The target was 6-carboxy-5,6,7,8-tetrahydropterin synthase from Hyphomicrobiales. Its binding site combined β-strands with neighboring loops.

Target sequence: MTLEFEVYREFCFEAAHALCDPEHPTGGIYRNLHGHSFRVRVTLRGPRVEGEDWVMDLGKLGRRLALLRETLDHSFLNELDGLGKPTLENLCVFIWRDLEADLPAIFEVGVFRDTCNEGCVLRKR

Starting minibinder, 63 residues: SKGEELAYNAIEYIGKHFGEQFQKKILKLMIKWLKKEAKKADEEDAEIYREAIEILEEALAAL

The binder's first helix lay against target residues A16, I29, Y30 and L33 to G35. Its second helix ran along the target loop spanning H74 to E79, and its third touched target I29. All structures here were computed rather than measured, so every effect on binding is a prediction. Each mutant was built on the best design so far, the incumbent, and its substitutions were kept only if it ranked higher.

## Mutant 1: M30→S

The M30→S mutant looked like a worse binder than the incumbent in the predictions. From helix 2, methionine had rested against target L33 and F76, whereas with serine the binder could not be placed reliably. Serine was probably too small and polar to cover this hydrophobic pair.

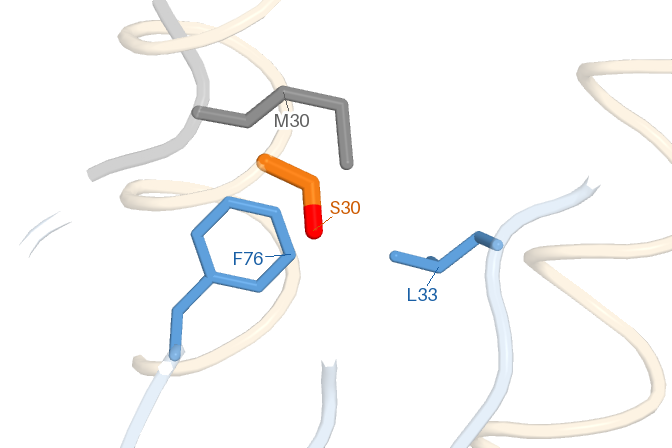
M30→S beside target L33 and F76, with the old side chain gray, the new one orange and target residues blue. Dashes in these pictures mark polar contacts in a single prediction; the description keeps to bonds found in a majority of the models.

## Mutant 2: Y13→M

As I read the models, Y13→M was a gain for binding. This helix 1 substitution gave up hydrogen bonds to the backbone of target H34 and G35 but made close contact with A16, L33, H34 and G35. Binder H17 also reached target G35, and binder F18 met target E14 and A15. Flexible methionine may have let the helix settle against the strands. This mutant became the incumbent.

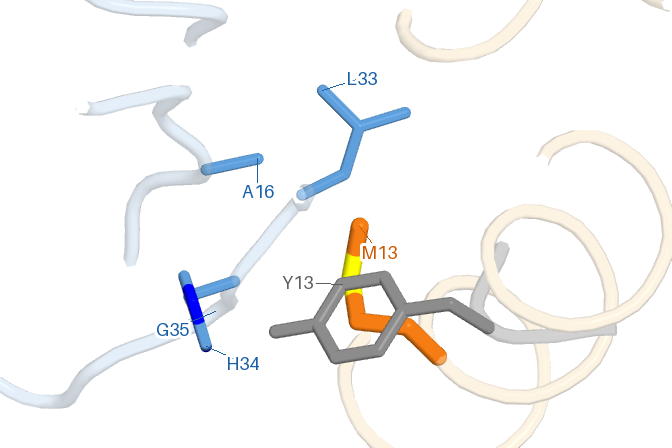
Y13→M beside target A16, L33, H34 and G35.

## Mutant 3: M30→Y

When the binder took on M30→Y, the predicted result was improved binding. Tyrosine still covered target L33 and F76 and added a hydrogen bond to the backbone of R31. A large ring with a polar tip seemed to suit a hydrophobic patch bordered by exposed backbone. The substitution was kept.

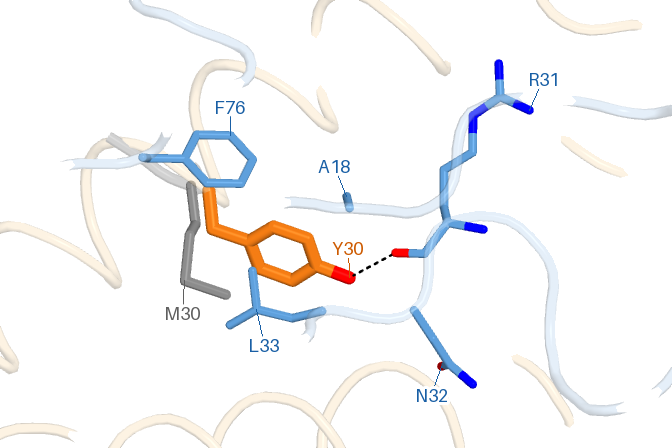
M30→Y beside target R31, L33 and F76.

## Mutant 4: F22→L

Against the target, the F22→L mutant was predicted to perform far worse than the incumbent. Both side chains touched target H74 from helix 2, but binder K25 lost its hydrogen bond to that residue's backbone. A flat aromatic face may support the histidine better than branched leucine.

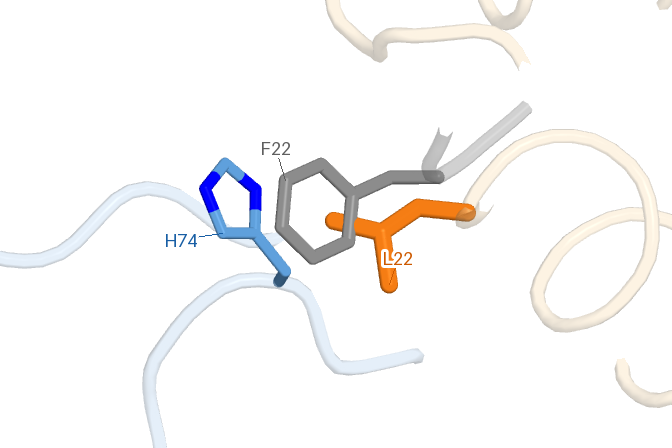
F22→L beside target H74.

## Mutant 5: F22→W, Y49→Q

Introduced together, F22→W and Y49→Q were a predicted improvement for binding. Tryptophan maintained the contact with target H74, while glutamine in helix 3 let go of target R31. Binder K2 gained a hydrogen bond to target Y30. The broader ring may have helped, but neither substitution was tested alone. Both were carried forward.

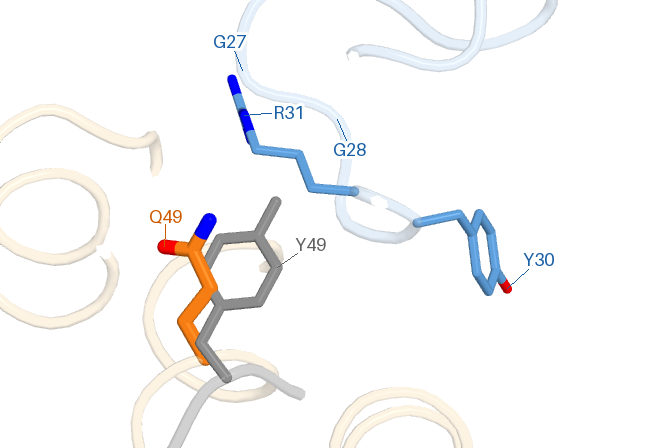
Y49→Q near target G27, G28, Y30 and R31.

## Mutant 6: W22→F, Y30→F

With W22→F and Y30→F in place, the binder underperformed the incumbent in the models. The new rings kept the same target partners, H74 for position 22 and L33 and F76 for position 30. Binder K2 lost its hydrogen bond to target Y30, but the contacts did not reveal which substitution mattered.

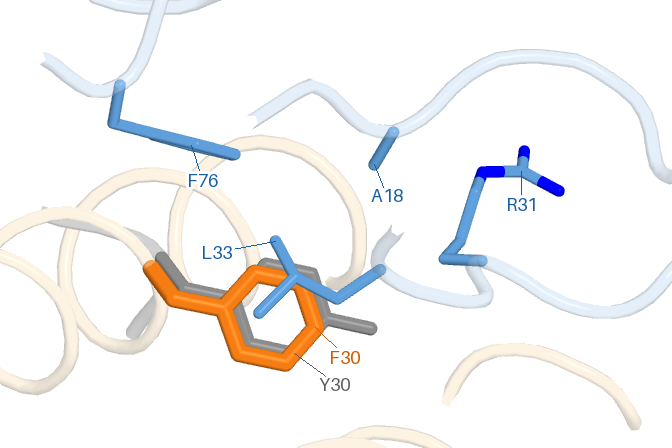
Binder Y30→F beside target R31, L33 and F76.

## Mutant 7: A10→V, K25→D, Y30→D

The mutant combining A10→V, K25→D and Y30→D looked like a far worse binder in the predictions, and its placement was uncertain. Binder A10 had grazed target L33, and K25 had hydrogen-bonded to the backbone of target H74. A charge at position 30, facing target L33 and F76, was a plausible liability, though it was not isolated.

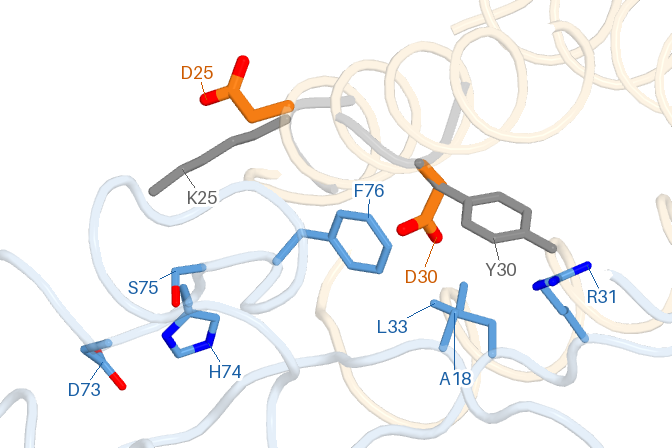
Binder Y30→D and K25→D laid onto the earlier design's pose, near target L33, H74 and F76.

## Mutant 8: E5→V, I14→R, Y30→I

To my eye, E5→V, I14→R and Y30→I together were a large loss for predicted binding. No dependable arrangement emerged. Binder E5 had only brushed target Y30, but binder I14 and Y30 had both covered target L33. Adding charge and removing a ring there may have spoiled the hydrophobic fit.

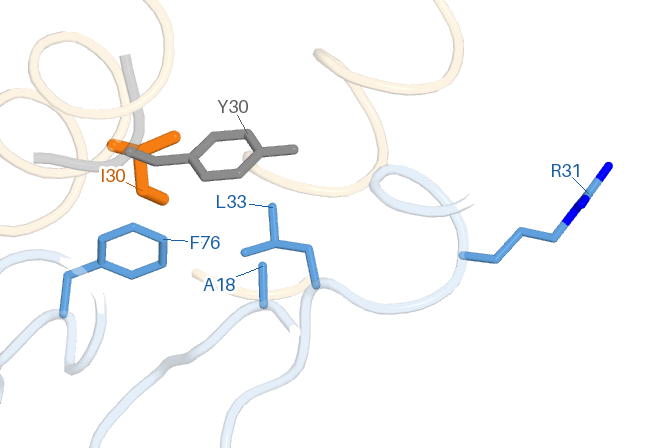
Binder Y30→I beside target R31, L33 and F76.

## Mutant 9: Y30→M

When the binder took on Y30→M, the computed result was weaker binding. Methionine still reached target L33 and F76, but binder I14 slipped off L33. This agreed with the earlier preference for tyrosine. Because this incumbent's tyrosine showed no hydrogen bond to target R31, its shape probably mattered too.

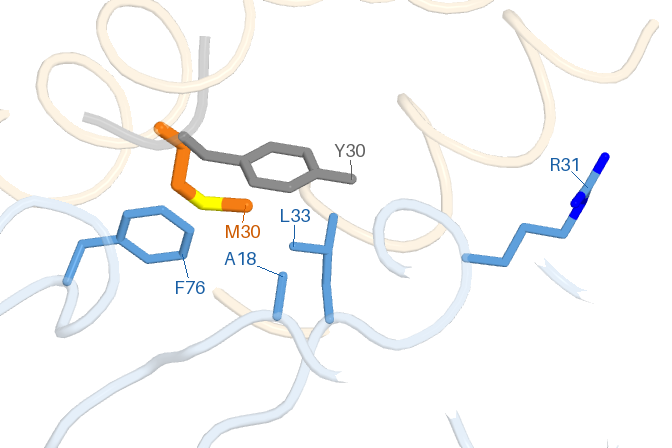
Binder Y30→M beside target R31, L33 and F76.

## Mutant 10: K2→T, I26→L, L29→A

The mutant carrying K2→T, I26→L and L29→A was predicted to perform better against the target than the incumbent. Threonine touched target Y30 without lysine's hydrogen bond. In helix 2, position 26 extended its contact from target S75 to include F76, while alanine kept F76 and added E79. Binder N9 gained a hydrogen bond to the backbone of target L33. The set may have seated the helices more snugly, and all three substitutions were kept.

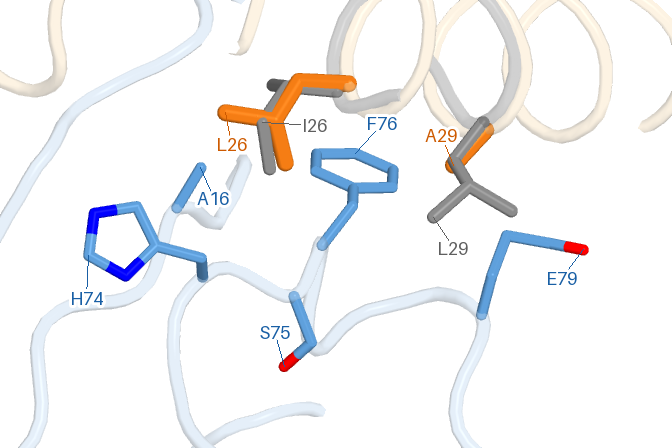
I26→L and L29→A beside target S75, F76 and E79.

## Mutant 11: W22→T

Introduced into this binder, W22→T was a major setback for modeled binding. Threonine still touched target H74, but binder H17 lost its hold on target E14, G35 and H36. As with leucine, reaching the histidine without an aromatic ring appeared insufficient.

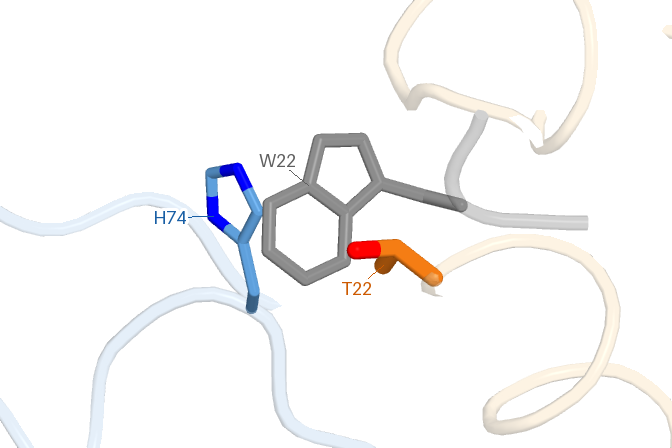
W22→T beside target H74.

## Mutant 12: N9→K, H17→N, E37→M

With N9→K, H17→N and E37→M in place, the binder was expected to underperform the incumbent. In helix 1, position 9 lost hydrogen bonds to target N32 and the L33 backbone, and position 17 lost its bond to target E14. In helix 2, methionine touched target R31 but could not replace glutamate's salt bridge. Any of these polar losses could have contributed.

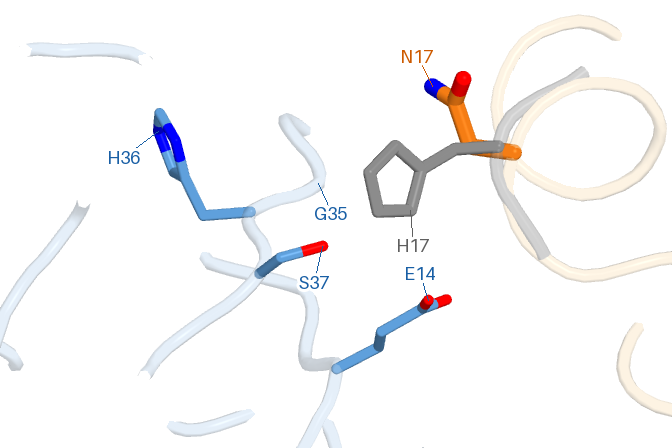
H17→N near target E14, G35, H36 and S37.

## Mutant 13: I14→V, L26→I, I48→E

The mutant with I14→V, L26→I and I48→E looked like a worse binder in the models. The shorter valine scarcely reached target L33, and position 26 exchanged target S75 and F76 for H74. In helix 3, position 48 left target Y30 for a salt bridge with R31, which apparently did not offset the lost packing.

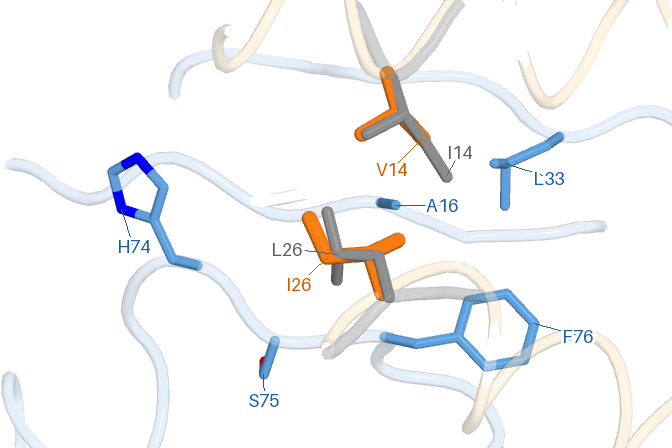
L26→I and I14→V near target L33, H74, S75 and F76.

## Mutant 14: Y30→H

As I saw it, Y30→H was a large loss for predicted binding. Histidine touched target L33 and F76 but lacked the hydrogen bond that this incumbent's tyrosine made to the R31 backbone. Binder K36 and E37 also lost their salt bridges to target E79 and R31, respectively. A smaller, more polar ring seemed ill suited to this patch.

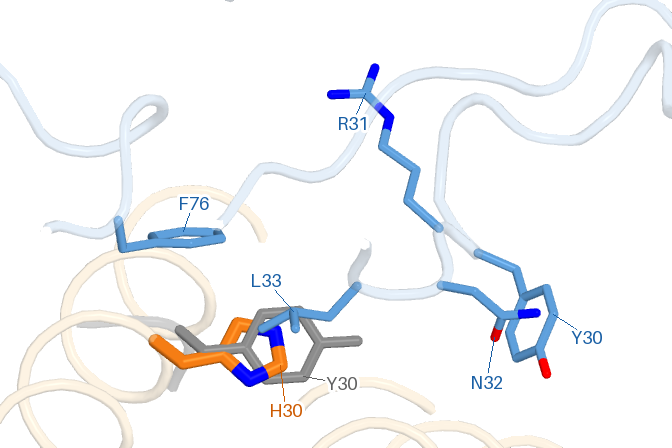
Binder Y30→H beside target R31, L33 and F76.

## Mutant 15: L6→A, F18→I, K32→R

When the binder took on L6→A, F18→I and K32→R, predicted binding fell sharply. Position 6 lost target R31 and N32, while arginine preserved the salt bridge to target E79. From helix 1, F18 had spanned target E14 to A16, G35 and H74, but isoleucine made no lasting contact, and binder H17 also came away. Loosening from the strands was a likely contributor.

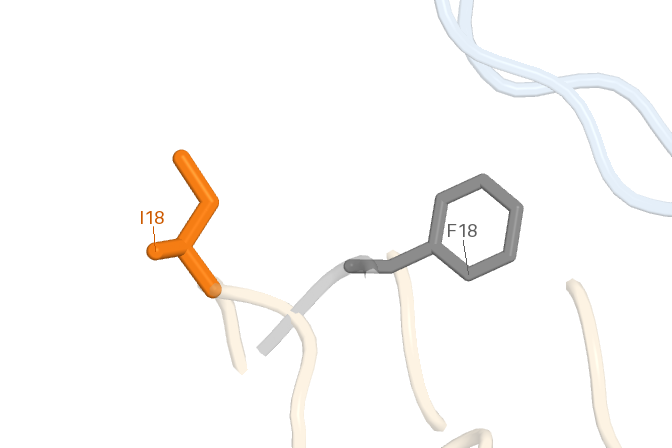
F18→I, with the old binder laid onto the new pose and no target residue close enough to draw.

## Mutant 16: F18→V, L26→F, K32→G

The mutant carrying F18→V, L26→F and K32→G was computed to perform far worse against the target than the incumbent. Valine lost F18's contacts, binder H17 lost its hydrogen bond to target E14, and glycine removed a salt bridge to target E79. The new F26 reached target A16, H74 and S75, apparently without compensating.

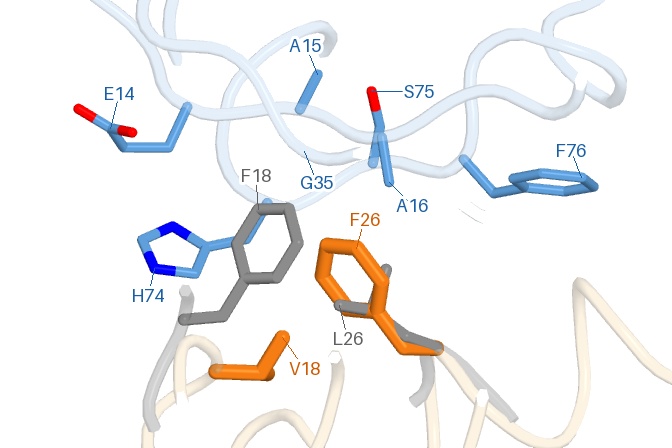
L26→F and F18→V near target E14, A16, H74 and S75.

## The best design and what the target wanted

Mutant 10 was the overall best, with a confidently modeled interface and far better predicted binding than the start. It carried K2→T, Y13→M, F22→W, I26→L, L29→A, M30→Y and Y49→Q.

Final sequence: STGEELAYNAIEMIGKHFGEQWQKKLLKAYIKWLKKEAKKADEEDAEIQREAIEILEEALAAL

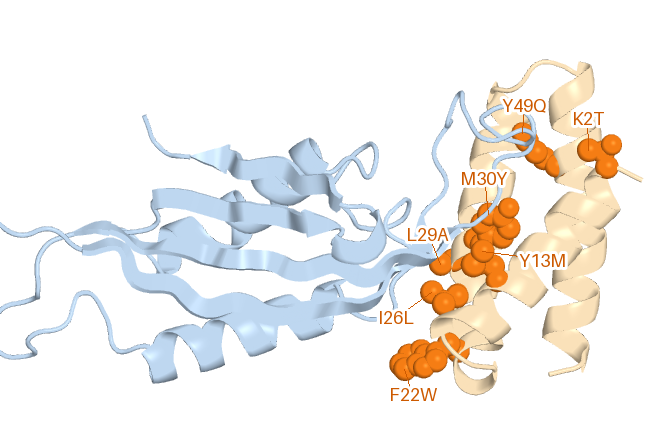
The final complex, with the target pale blue, the binder pale orange and side chains that differ from the start as orange spheres.

Single substitutions gave the clearest guidance. The predictions favored tyrosine at binder position 30 over target L33 and F76, an aromatic ring at 22 against target H74, and methionine rather than tyrosine at 13 beside target L33 and H34.

Combined substitutions gave more tentative support to binder F18 against the strands, I14 on target L33, and L26 with a small A29 along target F76. Around this core, the favored design paired binder N9 with target N32, H17 with target E14, E37 with target R31, and K32 and K36 with target E79. Binder W33 made broad loop contacts but was never varied.

The predictions argued against smaller side chains at 30, nonaromatic ones at 22, and combinations that removed the ring at 18 or placed charge beside target L33. Overall, they favored large aromatic side chains and snug hydrophobic packing, bordered by matched polar partners.